# Design review: a minibinder against 6,7-dimethyl-8-ribityllumazine synthase

The starting design was a 68-residue helical minibinder that lay with its first helix across a mostly helical patch of 6,7-dimethyl-8-ribityllumazine synthase from the Terrabacteria group. All structures and binding effects described here were computed, not measured.

Target sequence: MRQIQGVIDGRGLKVCLVASRFNETIVKQLVEGASRGFRQHGVSDEDTELIWVPGAFEIATAVSARLERGGVNALVALGAVIRGETPHFEYVAQGVASGLAELGVRHQVAIGFGVLTVNTVEQAAERAGGKLGNKGLEAACAALELASVLRSIREGSCEALTEPGRGMAIFDRPRNSR

Starting binder sequence: SEPLTFAQFGILIALHDDAHEMLKQGHSNEALLALFDARTAGFSDAQREQALAPYRRFIREYREKHGQ

A model of the two together, with the target as the first chain:
């Protein structure tokens, strides 16, 4: 079976983080994780942009505006939506997920999803660098991998010589005749 | 079936905020359901069904918590 698989490789990519200020202490840890994920996989700091928005519901609007400007290969949405007294948080969480899914399909662009939806601050902390890892890091790595898959689809490329979800692509092909 | 749109999520967020204020002011369940109907007038039947259960649960939980 012929396969297209991606690699986690950020070399030469321009990336954008869009982060919600609500629950800022948690979201700063998600930003740290995503930034580290990009850096560990070859994205330079000068090619990484960070945009802050007031709350998670505003993330999709900011992503839309940034995509219209162009010049970005992958984005990561970062936020923490923690259950309160009303179902407000559930609609915020669903809205940001729905808005980002629509934008990713419409623009055919990798958007990593690092928006936590949890019942408690403790659960958020566990997923923002605590015992359950860092969802910002995971989202950044997923965004780089998807960007690689999308590039391969557009170019009609076959499976790379690297394993899925690994770091840099190790694809080495003969120099073409020009 | 028809999924909720981004705009409809915004309507529901505002609805729940307003309903919370009405609950604090002692409004009836009938008034709260009338608000739901007014705000979701543009929703399909399937969308309204999806949104109604969480709304009723919110009202019920609020009244239980506050002895109403």
């Amino acid at each position: 079976m012929r396969q297209i698989q991606g690699v986690i490789d950020g070399r030469g990519l321009k990336v954008c983080l869009v982060a919600s200020r609500f629950n800022e202490t948690i979201v700063k840890q998600l930003v740290e994780g995503a930034s580290r994920g990009f850096r560990q996989h070859g994205v330079s700091d000068e090619d990484t942009e960070l945009i802050w928005v007031p709350g998670a519901f505003e993330i999709a609007t900011a992503v839309s505006a940034r995509l219209e400007r162009g010049g970005v290969n992958a984005l990561v949405a970062l936020g923490a939506v923690i259950r309160g007294e009303t179902p407000h948080f559930e609609y915020v969480a669903q809205g940001v997920a729905s808005g980002l899914a629509e934008l990713g399909v419409r623009h055919q662009v990798a958007i990593g999803f690092g928006v936590l939806t949890v019942n408690t601050v403790e659960q958020a902390a566990e997923r923002a660098g605590g015992k359950l890892g860092n969802k910002g890091l995971e989202a950044a790595c997923a965004a780089l991998e998807l960007a690689s898959v999308l590039r391969s689809i557009r170019e009609g490329s076959c499976e790379a010589l690297t394993e899925p979800g690994r770091g840099m692509a190790i694809f080495d092909r003969p120099r073409n005749s020009r | 079936s028809e999924p909720l749109t981004f705009a409809q999520f915004g309507i529901l967020i505002a609805l729940h905020d307003d309903a919370h204020e009405m609950l604090k002011q002692g409004h009836s369940n009938e008034a709260l359901l009338a608000l739901f109907d007014a705000r979701t007038a543009g929703f399909s039947d399937a969308q309204r069904e999806q949104a109604l259960a969480p709304y009723r649960r919110f009202i019920r939980e609020y009244r239980e918590k506050h002895g109403q």

At one end of the binder's first helix, F6 rested among target residues F57, A60, G95 and G99. Binder F9 lay against target F57, Y91, Q94 and G95, while binder I13 reached target F57, H88, Y91 and V92. The binder's L12 and H16 also met target Y91, with H16 extending to target P87.

Further along, binder D17 made a hydrogen bond to target H88, and binder H20 touched T86 in a target loop. From the binder's third helix, F58 covered target T86 and P87, and K65 formed a salt bridge with target E85.

## 1. F6→Y

The binder with F6→Y, near the beginning of the first helix, roughly matched the starting design in predicted binding. Tyrosine kept the contacts with target F57, A60, G95 and G99 and added a hydrogen bond to the backbone of F57. That bond may only have repaid the cost of taking a hydroxyl out of water. The change was not kept.

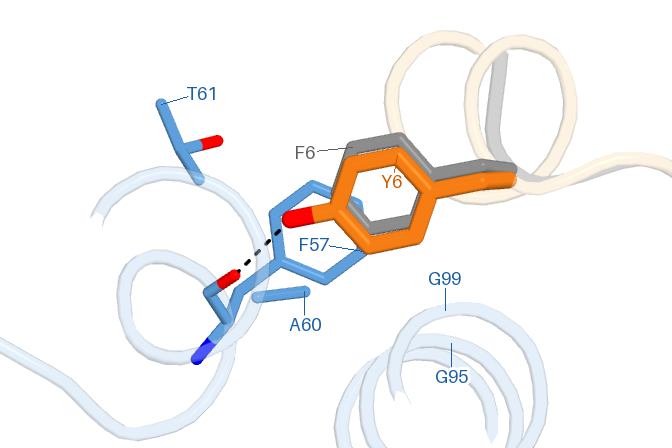
Binder F6→Y beside target F57, A60, G95 and G99, with the old side chain in gray, the new one in orange and target residues in blue. In every panel, a dashed line is a polar contact in that particular model; the text goes by what most predictions agree on, which may be fewer bonds.

## 2. F6→D

Once F6→D was made, the predicted interaction with the target was undermined. Phenylalanine had lain against target F57, A60, G95 and G99, whereas aspartate could not be placed reliably. A short, charged side chain probably suited this largely nonpolar surface poorly, and the starting design remained the running best.

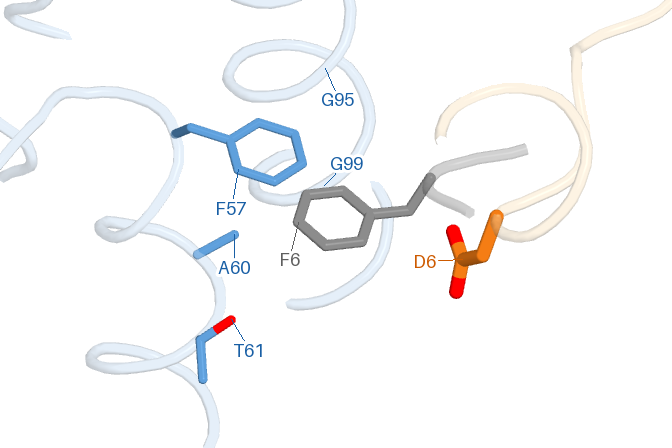
Binder F6→D with target F57, A60, T61, G95 and G99.

## 3. I13→A

With I13→A in place, midway along the first helix, the binder was predicted to outperform the running best. Isoleucine had touched target F57, H88, Y91 and V92. Alanine touched only H88, but also made a backbone hydrogen bond to it.

Elsewhere, binder D17 gained a hydrogen bond to target T86 and packing against H88, and binder H20 reached target E85. Binder F9 lost target F57, and the salt bridge from binder K65 disappeared. The smaller side chain may have let the helix settle closer to target T86 and H88. This mutant became the running best.

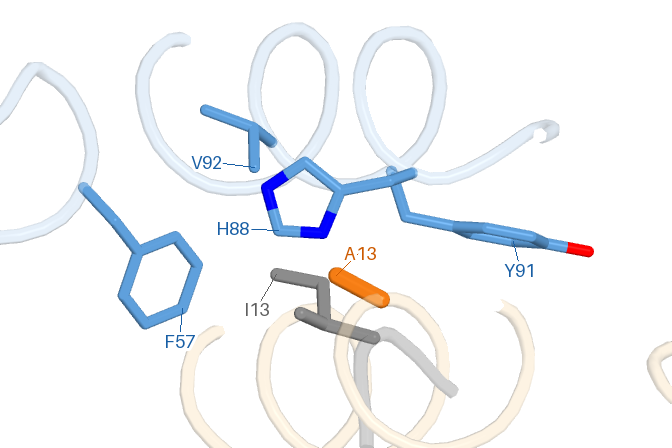
Binder I13→A with target F57, H88, Y91 and V92.

## 4. F6→Y and F9→Y

When F6→Y and F9→Y were introduced together, the computed verdict was essentially no change. Binder Y6 again bonded to the backbone of target F57, and it added contact with G99. Binder Y9 kept target Y91, Q94 and G95 but lost a contact with S98. Both rings stayed on much the same surfaces, and neither change was carried forward.

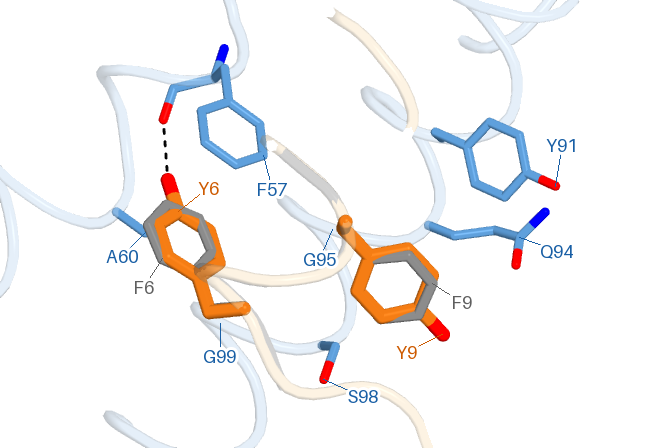
Binder F6→Y and F9→Y with target F57, A60, Y91, Q94, G95, S98 and G99.

## 5. D17→S

Modelled engagement of the target waned in the D17→S mutant. Aspartate had made hydrogen bonds from the first helix to both target T86 and H88, while serine had no well-defined placement. Being shorter and uncharged, serine probably could not bridge the two partners. D17 stayed.

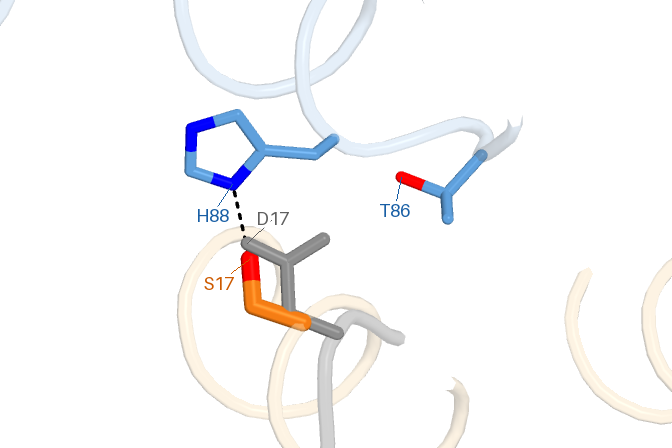
Binder D17→S with target T86 and H88.

## 6. F6→H and P54→H

Computed against the running best, the pair F6→H and P54→H was positive for binding. Binder H6 kept the phenylalanine's contacts with target F57, A60 and G95. In the third helix, P54 had only grazed target Y91, whereas H54 lay against target P87 and Y91 and made hydrogen bonds to E90 and Y91.

The new contacts appeared at position 54, but neither change was tested alone, so the gain belonged to the pair. Both joined A13 in the running best.

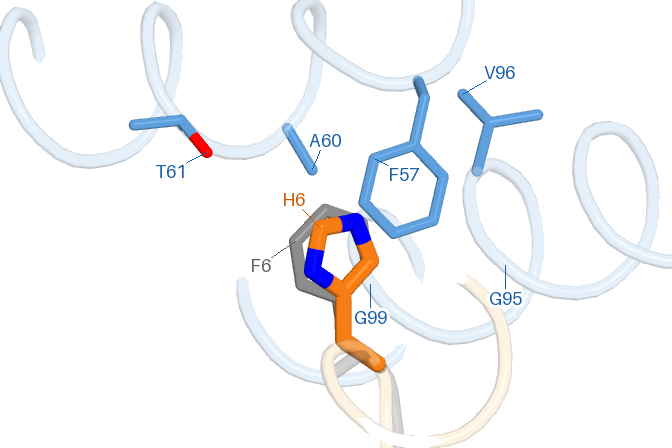
Binder F6→H with target F57, A60, T61, G95, V96 and G99.

## 7. F9→Q

Once F9→Q was made in the first helix, the predicted interaction weakened. Glutamine still touched target Y91, Q94 and G95, and it added hydrogen bonds to S98 and the backbone of G95. Those bonds apparently did not make up for replacing a broad, rigid ring with a flexible polar chain that is well solvated in water. F9 was retained.

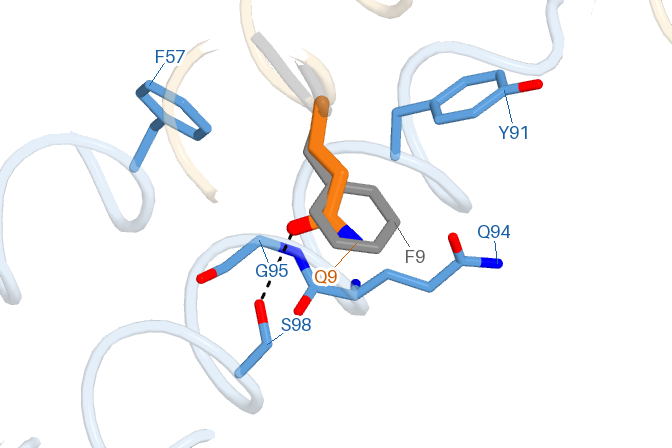
Binder F9→Q with target F57, Y91, Q94, G95 and S98.

## 8. F58→M

The binder with F58→M, in the third helix, was predicted to underperform the running best. Phenylalanine had covered target T86 and P87, but methionine reached only P87, and binder D17 lost its hydrogen bond to T86. The ring may therefore have both supplied packing and steadied the neighbouring polar contact. The change was dropped.

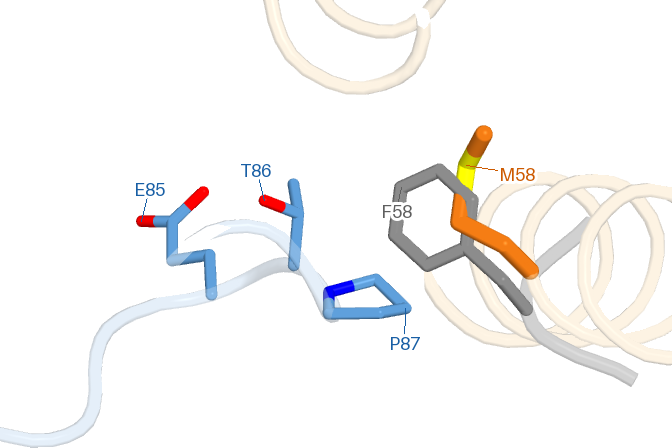
Binder F58→M with target E85, T86 and P87.

## 9. F58→L

When F58→L was introduced, the computed verdict was a large impairment. Leucine found no dependable position where phenylalanine had met target T86 and P87. Hydrophobicity alone seemed insufficient, perhaps because a shorter, branched side chain could not reproduce the ring's reach and flat face. F58 stayed.

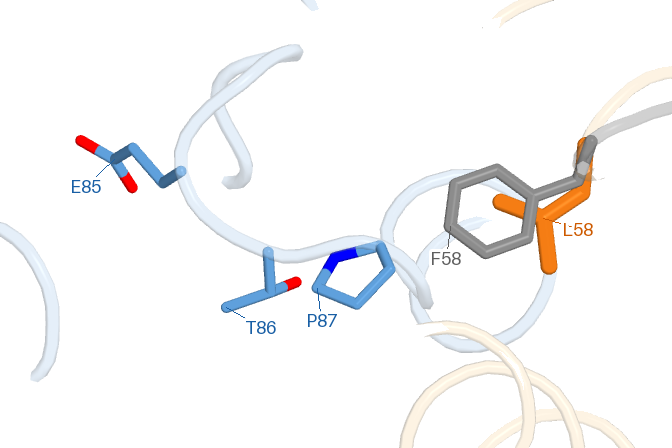
Binder F58→L with target E85, T86 and P87.

## 10. A13→H

With A13→H in place, the binder fell far below the running best in predicted binding. Alanine had sat against target H88 with a backbone hydrogen bond, whereas the histidine's placement was uncertain. An imidazole ring was probably too bulky for such a close approach, and A13 was kept.

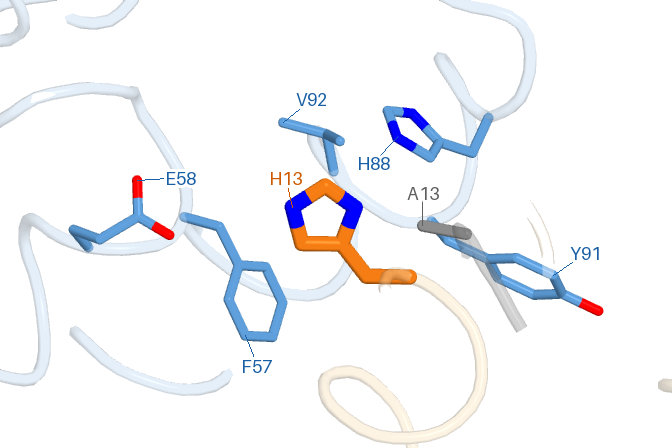
Binder A13→H with target F57, E58, H88, Y91 and V92.

## 11. F58→N

Predicted engagement of the target dropped sharply in the F58→N mutant. The ring's contacts with target T86 and P87 gave way to an asparagine that could not be positioned with confidence. Small and polar, it shared with methionine and leucine the lack of an aromatic face, which often packs well against proline. The running best was unchanged.

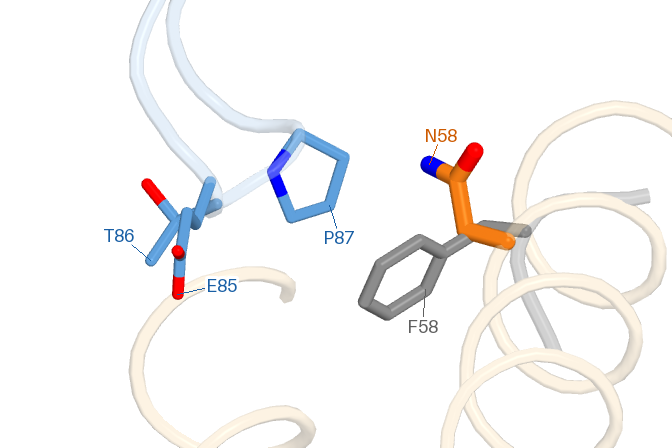
Binder F58→N with target E85, T86 and P87.

## 12. H16→F

Computed against the running best, H16→F in the first helix was strongly positive for binding. Phenylalanine touched the same target residues as histidine, P87 and Y91, and binder H54 lost its hydrogen bond to target E90.

The list of partners thus did not explain the gain. Plausibly, a larger nonpolar ring fitted the proline and tyrosine surfaces better and cost less to remove from water. F16 was carried forward with H6, A13 and H54.

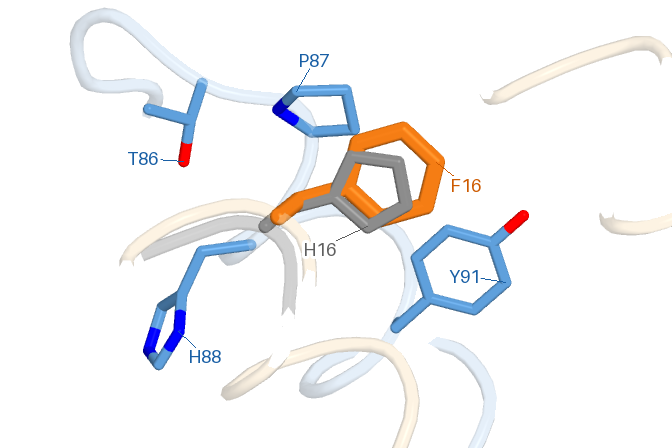
Binder H16→F with target T86, P87, H88 and Y91.

## 13. A13→I

Once A13→I restored the original residue, the modelled interaction was undermined. Isoleucine again reached target F57, Y91 and V92 as well as H88, but the backbone hydrogen bond to H88 went. Binder H6 lost target A60 and G95, and binder D17 lost its bond to target T86. Losses on both sides suggested that the extra bulk wedged the helix away from the surface. A13 remained.

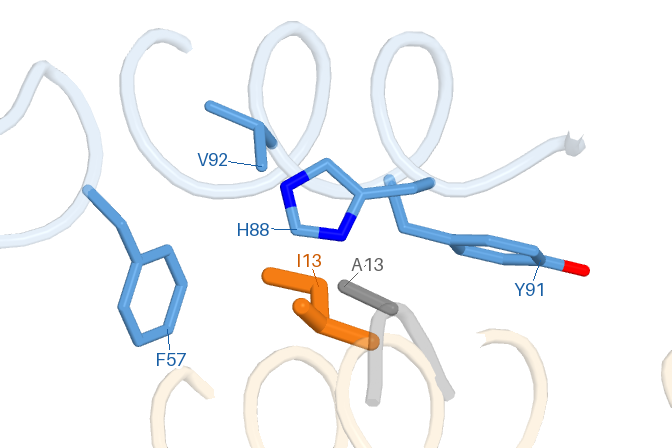
Binder A13→I with target F57, H88, Y91 and V92.

## 14. A13→S

The binder with A13→S was predicted to bind less well than the running best. Serine kept both the packing and the backbone hydrogen bond with target H88, so the contacts offered no explanation. One possibility was that its hydroxyl became partly buried without a partner. The change was not kept.

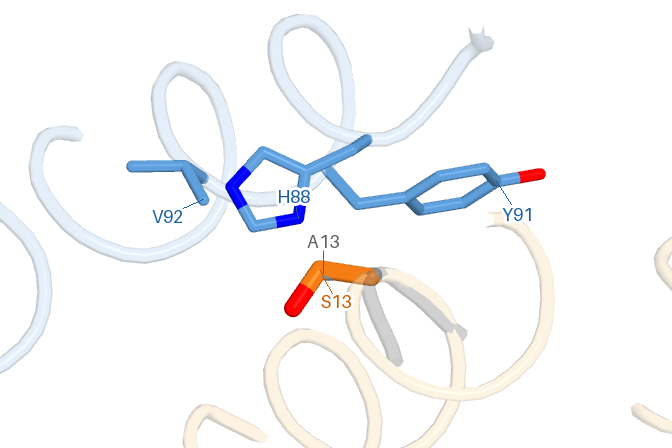
Binder A13→S with target H88, Y91 and V92.

## 15. G10→N

When G10→N was introduced in the first helix, the verdict for predicted binding was severe impairment. Glycine had only brushed target F57. Asparagine pressed against it, while binder H6 lost that contact.

New contacts formed from binder H6, F9 and A13 to target G99, S98 and F57, respectively. This rearrangement suggested that a side chain at position 10 pushed the helix out of its preferred seat. G10 stayed.

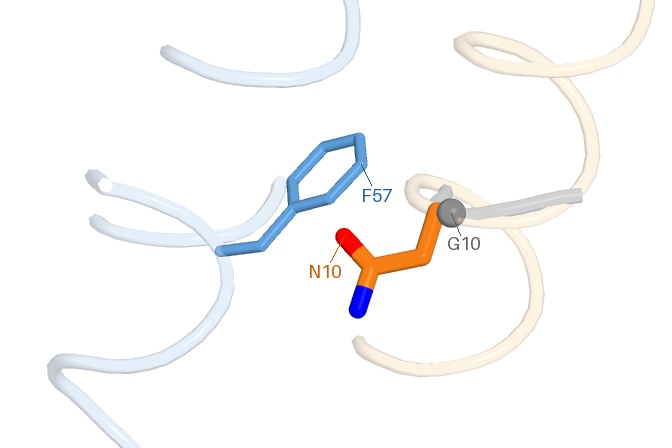
Binder G10→N with target F57.

## 16. L4→I and A13→M

With L4→I and A13→M in place, the binder was predicted to fall far short of the running best. In the loop before the first helix, L4 had rested on target Y91, whereas I4 only skimmed target S98. Binder M13 touched target F57, H88, Y91 and V92 but lacked alanine's backbone hydrogen bond, and binder H6 lost target A60.

Crowding at position 13 would fit the earlier mutants, although the two effects could not be separated. Neither change was kept.

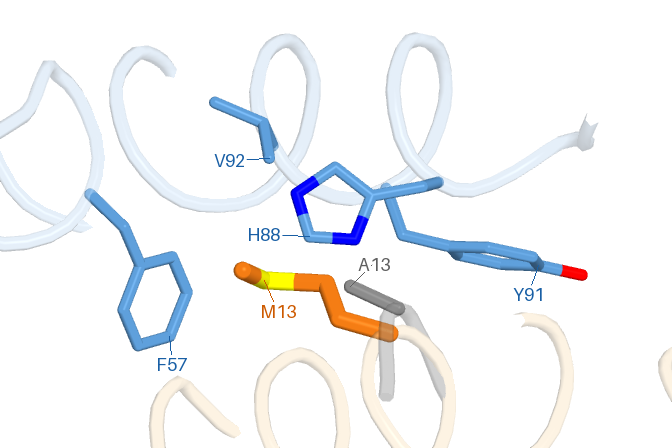
Binder A13→M with target F57, H88, Y91 and V92.

## 17. H6→S

Modelled engagement of the target waned steeply in the H6→S mutant. In the running best, histidine lay against target F57, A60 and G95 and bonded to the backbone of F57. Serine offered only a hydrogen bond to the backbone of G95, while binder F9 picked up target S98. As with aspartate, the absence of a ring probably left this surface poorly filled. H6 was retained.

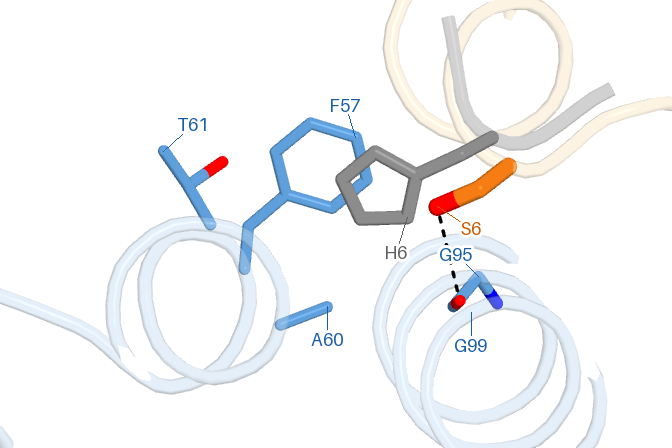
Binder H6→S with target F57, A60, T61, G95 and G99.

## 18. F9→Y

Computed against the running best, F9→Y was about flat for binding. Tyrosine preserved the contacts with target F57, Y91, Q94 and G95. Set beside the glutamine mutant, this suggested that the ring mattered and an added hydroxyl was merely tolerated. F9 stayed.

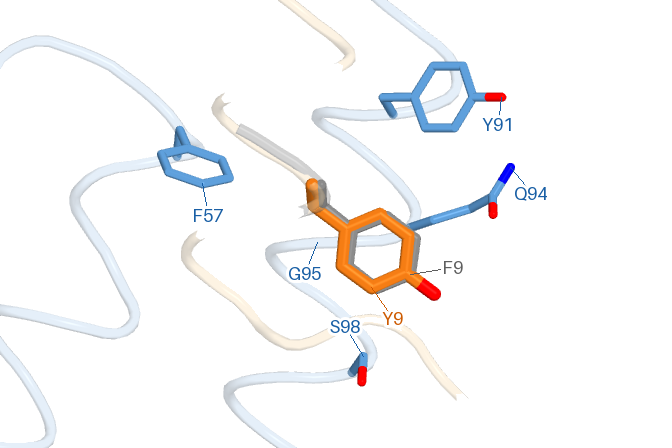
Binder F9→Y with target F57, Y91, Q94, G95 and S98.

## The final design and what the target wants

The best design overall was mutant 12, carrying F6→H, I13→A, H16→F and P54→H. Its predicted binding was far better than that of the starting design, and its interface was modelled with confidence.

Final binder sequence: SEPLTHAQFGILAALFDDAHEMLKQGHSNEALLALFDARTAGFSDAQREQALAHYRRFIREYREKHGQ

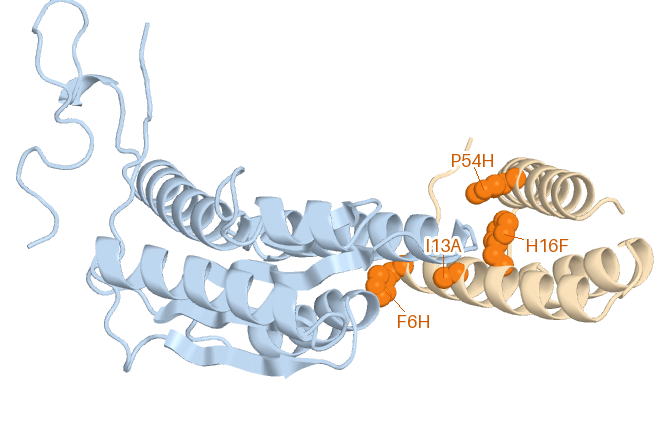
The final complex, with the target in pale blue, the binder in pale orange and the side chains that differ from the start as orange spheres.

The predictions favored rings at binder positions 6, 9, 16 and 58. Position 6, against target F57, A60 and G95, accepted phenylalanine, tyrosine or, alongside H54, histidine. Position 9 accepted phenylalanine or tyrosine over target Y91, Q94 and G95. Phenylalanine was the best residue tried both at 16, against target P87 and Y91, and at 58, against T86 and P87. Binder L4, L12 and H54 completed the packing around target Y91, though their separate contributions were not tested.

Between the rings, the predictions favored very small residues, with glycine at 10 and alanine at 13 apparently letting the helix lie close. They also favored aspartate at 17, bonded to target T86 and H88. They disfavored added bulk at 10 or 13, serine at 13 or 17, and every nonaromatic replacement tried at 6, 9 or 58, even those that brought new hydrogen bonds.